Minibinder design against a Planctomycetia DUF5615 protein

The target is a DUF5615 domain-containing protein from Planctomycetia, and the sequence used here may be one domain of it. The site is a largely hydrophobic helix face, together with the loop that follows it and the end of a neighboring helix. The binder is a helical protein of 91 residues. None of these binders has been made or assayed, so all structures and binding effects are predictions.

Target sequence: MKIRFVLDENVRGPLWRAILRHNASGGLPIDATRVGEPPDLPLGCSDEILLEWCEREGRILVSLDQETLPVHLADRLAVGKNSPGIFLIRPNASLRGVLDALVLVAHAGDPVDSRDQVVSIP

Starting binder: MKIEYDPDLFREMLIEVLFYPEKQKDPIEYAMKLFEMMIAVRDERRKEKDPKKKKQLREDRKLLEAFLLKLLKYAGISMKEVIKMIKEQSQ

Here is the predicted structure of the unmutated complex.
């Protein structure tokens, strides 16, 4: 079963273009979308709406937001809800390093590693 | 080329990367082997029924992932190059 992603508003530019270029080359594609593209996930939506969408759609959230998303995940878990997980991009991570990590998780990873957790990547 | 899970092979692969990174004569081929072992370990975990062994296999796969990412960075290669090797071997 292949792991899928959604890109938070703050990473929807350069990482998105890197994913598109990777997918165009064929072999081991990454299934990703981004905030603002699904009609039920508009730009500027709250973290609560975003995390609910992620659980419903089964997508790991990829973001730079080190400060608020962990708190919102904790609040979500406290009321008995779940998450496919949140990937936080480390400061100074290269696009190639992030892309390589997403490829490995998508094709050789296991959902249990990210379920209900915040994970730093790469 | 398919790699099946074997604890001794897993250990030998990790020892080679950890202690002898400069002796990796074909880093793209070795990266492909690490990737295949990640899949094999994941598949073994899905079959395993003992919770303690399942937890160990999960940690083993996370360790393989960390080492593969380090090998890619150290050798200056990307998963794109590894994918190309995978395609060439499966024709």
């Amino acid at each position: 079963m292949k792991i899928r992603f959604v890109l938070d508003e703050n990473v929807r530019g350069p990482l998105w273009r890197a994913i598109l270029r990777h997918n165009a080359s064929g072999g081991l594609p990454i299934d990703a979308t981004r905030v603002g593209e699904p009609p039920d996930l508009p730009l500027g939506c709250s973290d609560e709406i975003l995390l609910e969408w992620c659980e419903r759609e089964g997508r790991i959230l990829v973001s730079l937001d080190q400060e608020t998303l962990p708190v919102h995940l904790a609040d979500r878990l406290a009321v008995g809800k779940n998450s496919p997980g949140i990937f936080l991009i480390r400061p100074n991570a290269s696009l190639r390093g992030v892309l390589d990590a997403l490829v490995l998780v998508a094709h050789a990873g296991d959902p249990v590693d990210s379920r209900d957790q915040v994970v730093s990547i790469p | 080329m398919k790699i099946e899970y074997d604890p001794d092979l897993f250990r030998e692969m990790l020892i080679e990367v950890l202690f002898y990174p400069e002796k990796q004569k074909d880093p793209i081929e070795y990266a492909m082997k690490l990737f295949e072992m990640m899949i094999a370990v994941r598949d073994e975990r899905r079959k395993e029924k003992d919770p303690k062994k399942k937890k160990q296999l999960r940690e083993d796969r996370k360790l393989l992932e960390a080492f593969l990412l380090k090998l890619l960075k150290y050798a200056g290669i990307s998963m794109k190059e590894v994918i190309k090797m995978i395609k060439e071997q499966s024709q």

In the starting complex, binder helix 2 sets F35, M38 and I39 against target A108, with F35 also reaching L28, L104 and H107. Binder L68, L69, L72 and M79 cover the target helix from D100 to L104, while binder arginines meet target D110 and D113. Each mutant is compared with the parent sequence, meaning the best design so far, which is initially the starting binder.

The E65K/L69Y mutant shows far poorer predicted binding. In the parent, binder E65 on helix 3 only grazes target L104 and V105, while L69 rests against D100, A101 and L104. The mutant has no reliable placement on the target, so its contacts cannot be read. Tyrosine may be too large for the leucine's space, or lysine may suit the hydrophobic surface badly, but the changes cannot be judged separately. Neither is kept.

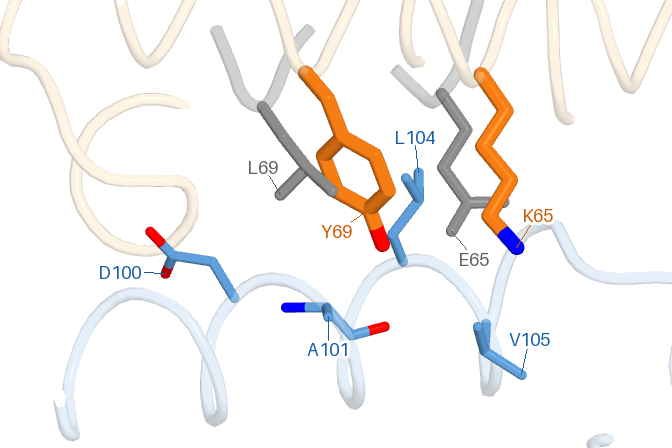
E65K/L69Y near target D100, A101, L104 and V105, with old side chains gray, new ones orange and target residues blue. The close-ups each come from a single predicted structure, whose polar contacts are dashed; the description keeps to bonds found in a majority of the models.

The R58N mutant's predicted affinity for the target drops sharply. Binder R58, on helix 3, lies against target D113 and forms a salt bridge with it. With asparagine, the model again finds no dependable binding position. A short, neutral side chain probably cannot maintain the link to D113 in this parent, and the change is discarded.

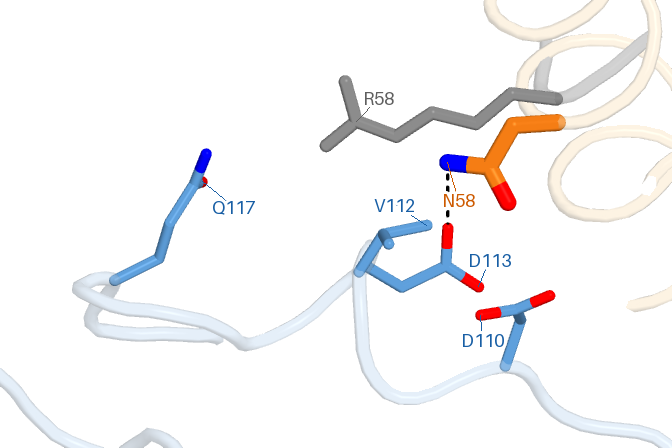
R58N with target D110, V112, D113 and Q117.

For S78N, the model expects binding to hold. Binder S78 sits in the loop before helix 4 and touches target R96, as does the asparagine that replaces it. Both are small polar residues, and the swap appears to add nothing. The parent sequence stays.

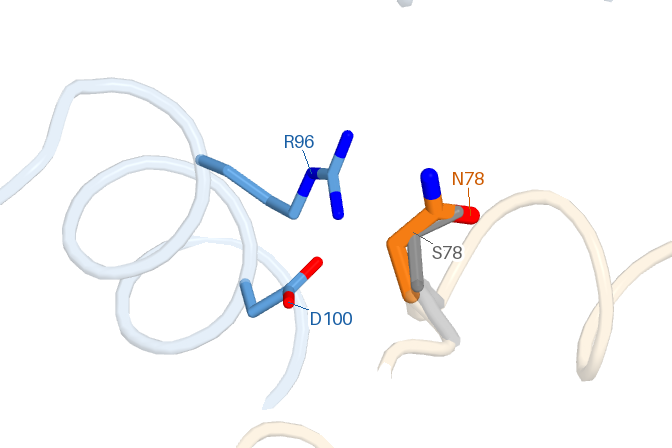
S78N beside target R96 and D100.

The I83G mutant shows much better binding in the prediction. Binder I83, on helix 4, presses against target loop residues G27 and L28. Glycine hardly reaches them, and binder I86, a turn further along, now meets L28. Glycine is usually costly in a helix, so a plausible reading is that the branched isoleucine crowds the target loop and its removal lets the binder seat better. I83G becomes the parent sequence.

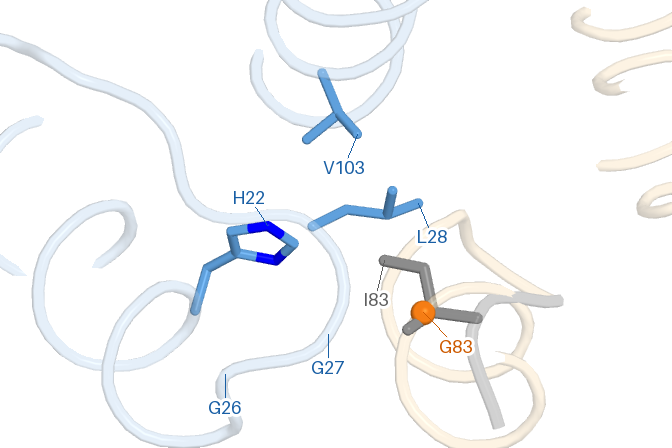
I83G with target H22, G26, G27, L28 and V103.

The V17T mutant's computed affinity is maintained. Binder position 17 is on helix 1, and neither valine nor the similarly shaped threonine makes lasting contact with the target. The change is not carried forward.

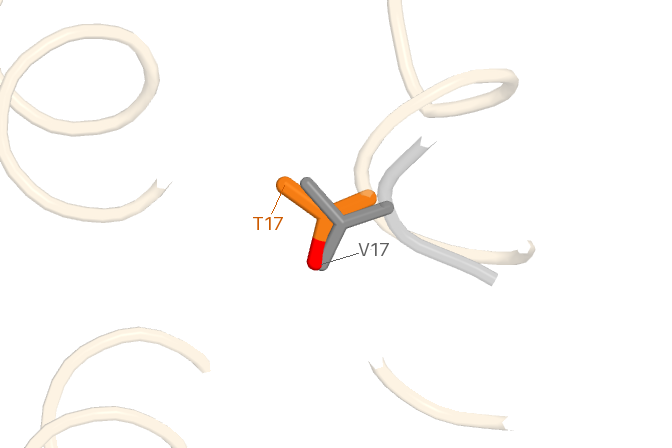
V17T, with no target residue close enough to be drawn.

For F35Y, the model expects binding to stay about level. On binder helix 2, the tyrosine ring lies against target L28, L104, H107 and A108, just as the phenylalanine does. The shared aromatic ring seems to do the work, with no evident benefit from the hydroxyl. The parent keeps F35.

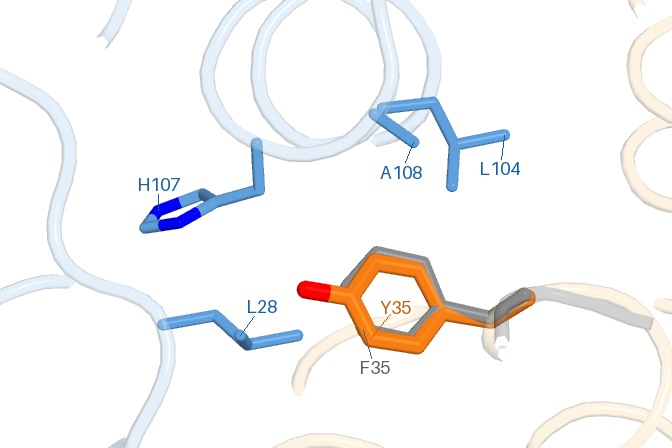
F35Y among target L28, L104, H107 and A108.

The M38Q mutant shows far weaker predicted binding. Binder M38, on helix 2, covers target A108, whereas glutamine makes no sustained contact. The binder shifts on the target, and its R42 loses contact with A108, L69 with D100, and S78 with R96. Glutamine is close to methionine in size, so the likely problem is a polar amide where the alanine's methyl group favors a nonpolar partner. M38 is retained.

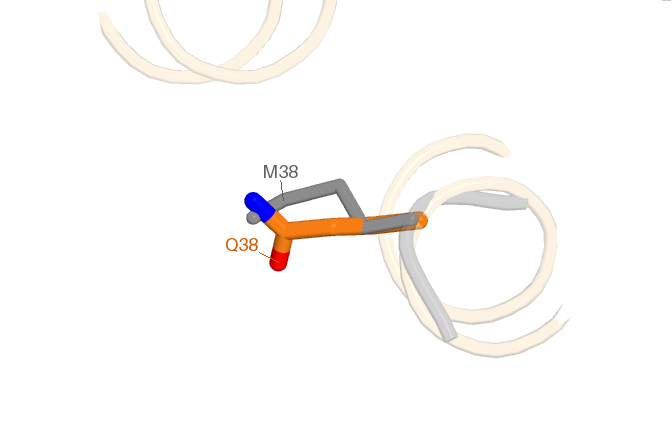
M38Q with the old binder laid onto the new pose, and no target residue close enough to be drawn.

The E65M/K80N mutant's modelled affinity for the target increases. Binder E65 only brushes target L104 and V105, but methionine settles against them and A101, putting a flexible nonpolar chain on a nonpolar surface. On binder helix 4, K80 scarcely reaches target H22 and S25, while asparagine hydrogen bonds to their side chains and to the H22 backbone. Either change could account for the gain. Both join I83G in the new parent sequence.

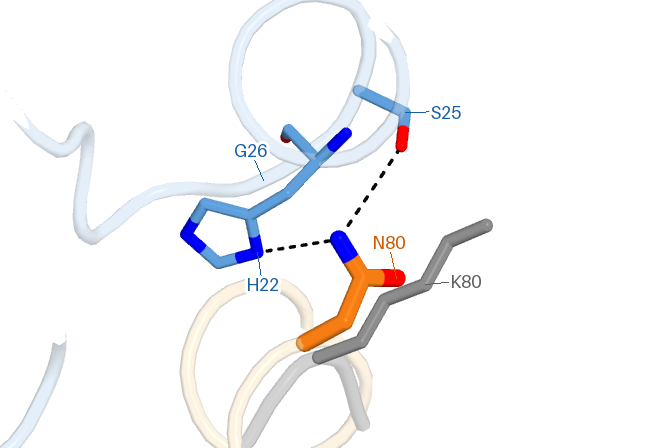
K80N beside target H22, S25 and G26.

For R61N/K87E, the model expects little change in binding. Binder R61, on helix 3, gives up its salt bridge to target D113, and the asparagine makes no regular contact. Binder R45 pairs with D113 instead, which may compensate. On helix 4, K87 barely reaches target G27, and glutamate only skims G26 and G27. Neither change is adopted.

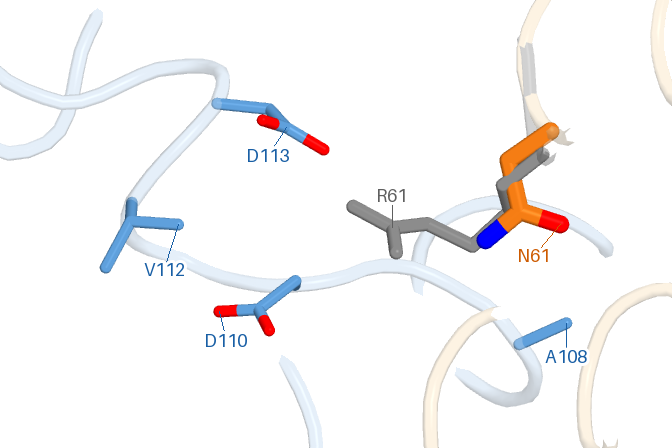
R61N with target A108, D110, V112 and D113.

The R45F/K73E mutant shows essentially unchanged predicted binding. In this parent, binder R45 on helix 2 has only a glancing contact with target D110 and V112. Phenylalanine leans on V112, and binder R42 gains contact with G109. Position 73, on helix 3, has no persistent target contact as either lysine or glutamate. The added hydrophobic contact may be too peripheral to matter, and the parent stands.

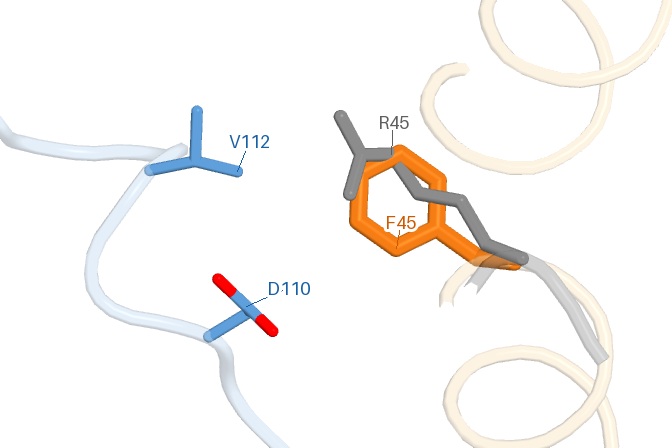
R45F next to target D110 and V112.

The F35Y mutant's predicted affinity is maintained on the I83G/E65M/K80N parent as well. Binder Y35 keeps the phenylalanine's contacts with target L28, H107 and A108, though here it loses L104. That loss has no apparent cost, perhaps because other binder residues still cover L104. The change is left out.

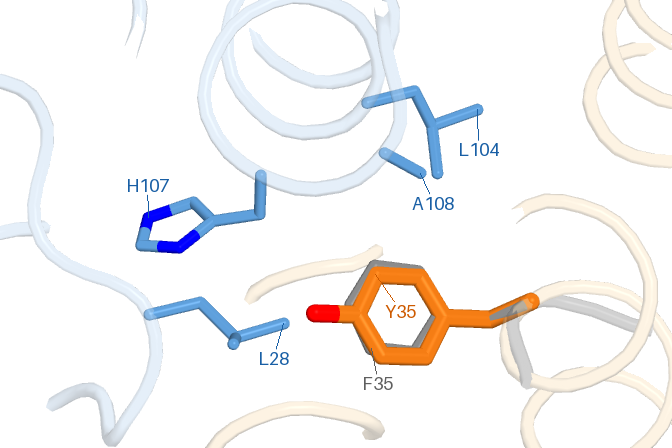
F35Y with target L28, L104, H107 and A108.

For R58Q, the model expects binding to hold. The salt bridge from binder R58 to target D113 becomes a hydrogen bond from glutamine. Binder K62 comes against D113, while I86 loses contact with L28. Glutamine is longer than asparagine, so the contrast with R58N suggests that reaching D113 matters more than carrying a charge. The two mutants have different parents, however, and the present interface may simply be more forgiving. R58 stays.

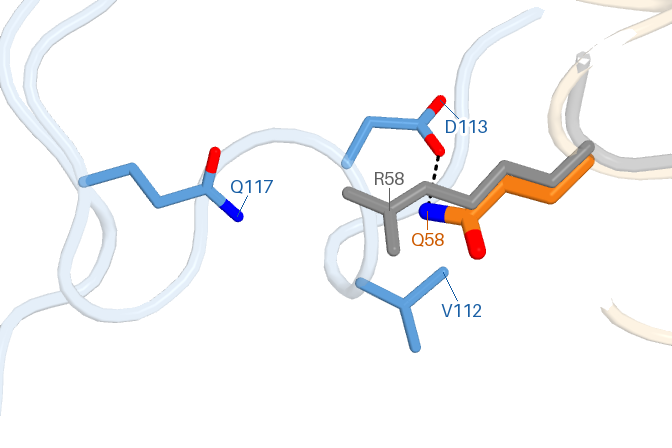
R58Q near target V112, D113 and Q117.

The R45F/G76D mutant shows about the same computed binding as the parent. Binder F45 again rests on target V112, where arginine makes only slight contact, and R42 again meets G109. In the binder loop before helix 4, G76 hardly touches target R96, whereas aspartate forms a salt bridge with it. These new contacts at opposite ends of the site bring no net gain, and neither change is kept.

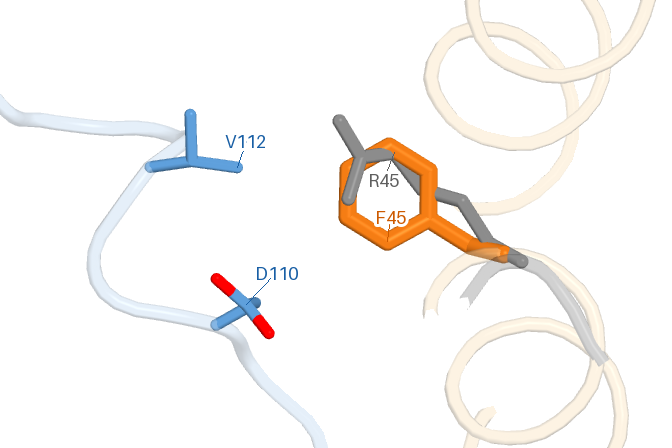
R45F beside target D110 and V112.

The G76D/K87E mutant's expected affinity is maintained. Binder D76 again turns a faint contact with target R96 into a salt bridge. Binder position 87 stays on the fringe, with lysine grazing target G27 and glutamate grazing G26. These glycines offer no charged partner, which may be why the reversal of charge appears harmless. The parent is unchanged.

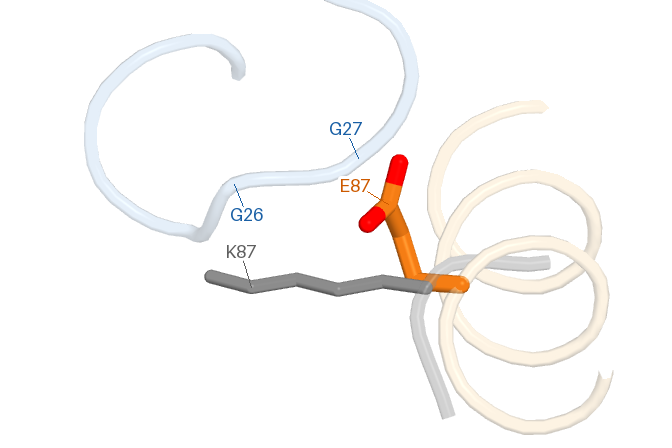
K87E near target G26 and G27.

For F35Y/N80Q, the model expects binding to remain similar. Binder Y35 touches target L28, H107 and A108 but, unlike phenylalanine, not L104. The longer glutamine at binder position 80 loses the asparagine's hydrogen bonds to H22 and S25 and simply lies against S25. Since F35Y alone is neutral, those bonds appear dispensable. Neither change is taken up.

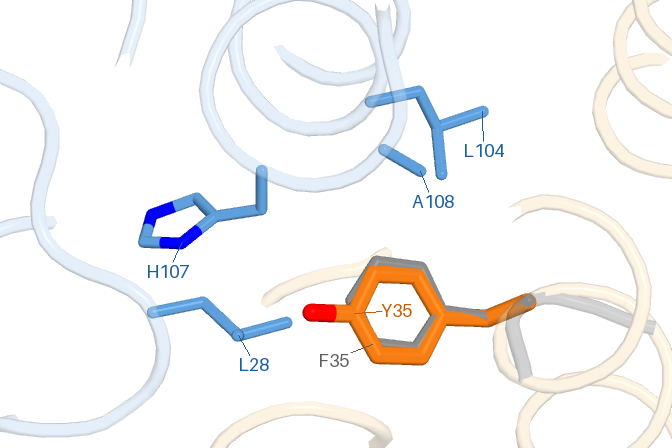
F35Y against target L28, L104, H107 and A108.

The R61N mutant shows unchanged binding in the model. Without K87E alongside it, the change again removes binder R61's salt bridge to target D113 and leaves position 61 out of steady contact. Binder R45 forms a bridge to D113, R58 lies closer against it, and I86 leaves L28. Neighboring arginines seem able to cover for R61, which remains in the parent.

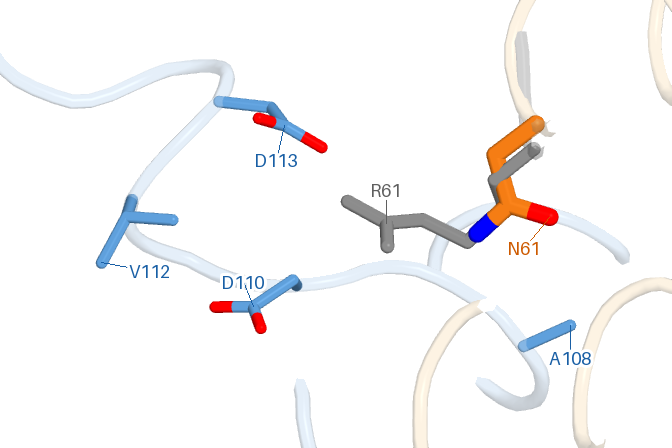
R61N near target A108, D110, V112 and D113.

The G76D mutant's predicted affinity is maintained. On its own, the binder's aspartate still bridges to target R96, which glycine barely reaches. A salt bridge at the rim competes with water, and its benefit may be offset by partly desolvating the charges or by losing a flexible loop glycine. The parent keeps G76.

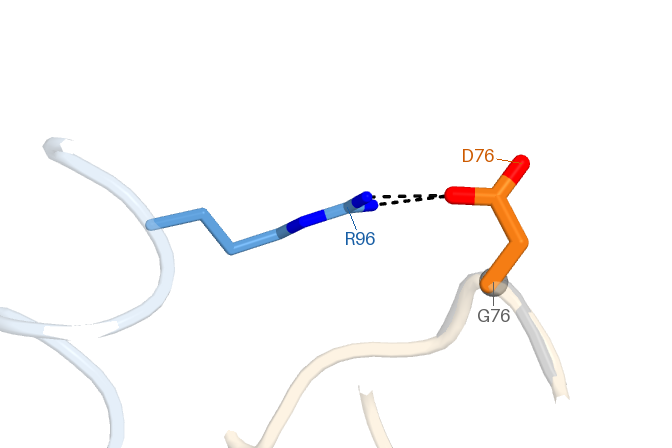
G76D beside target R96.

For N80S/K84Q, the model expects binding to hold. Binder S80 hydrogen bonds to target H22 but lacks the asparagine's bonds to S25 and the H22 backbone. A turn along helix 4, position 84 only skims S25 and G27 as either lysine or glutamine. Together with N80Q, this hints that M65 supplies the E65M/K80N gain, although no mutant isolates it and removing K80 could also contribute. Neither change is kept.

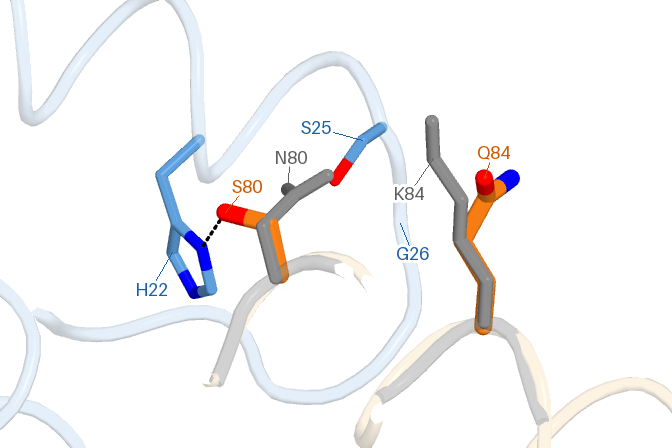
N80S/K84Q with target H22, S25 and G26.

The best design overall is E65M/K80N/I83G. It is predicted to bind far better than the starting binder, and its interface is modelled with confidence.

Final binder: MKIEYDPDLFREMLIEVLFYPEKQKDPIEYAMKLFEMMIAVRDERRKEKDPKKKKQLREDRKLLMAFLLKLLKYAGISMNEVGKMIKEQSQ

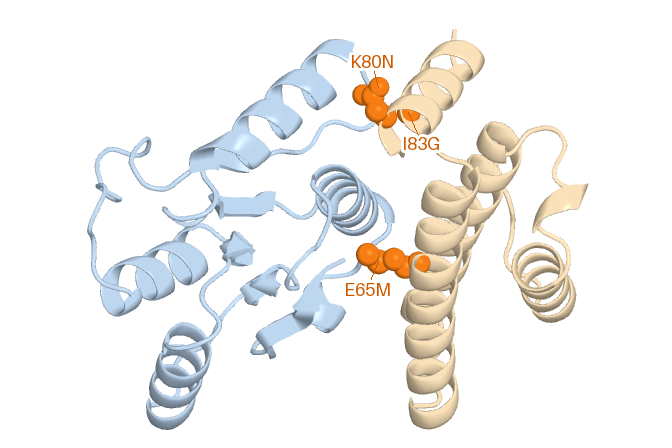
The final complex, with the target pale blue, the binder pale orange and the changed positions E65M, K80N and I83G as orange spheres.

The predictions favor a binder that covers target A101, L104, V105 and A108 with nonpolar side chains. On helix 2, this means methionine at 38, supported by I39 and an aromatic ring at 35, where phenylalanine and tyrosine serve about equally. On helix 3 and the start of helix 4, it means M65, L68, L69, L72 and M79, which extend the coverage to target D100 and V103. Of these, L68, L72 and M79, like I39, are supported by their contacts alone. Near target G27 and L28, the predictions strongly favor glycine over isoleucine at binder position 83, apparently to leave the loop room.

Along the target's acidic edge, the favored design has R42 hydrogen bonding to the backbone of H107 and G109, and R46 pairing with D110, though neither is varied here. Position 58 appears to need a polar side chain long enough to reach D113, either arginine or glutamine, while R61 is replaceable. Position 80, facing target H22 and S25, accepts asparagine, glutamine or serine.

The changes to avoid, on these predictions, are glutamine at 38, asparagine at 58, the E65K/L69Y combination and a return to isoleucine at 83. Extra contacts at the rim, such as a salt bridge to target R96 or a ring on V112, are tolerated but bring no predicted gain.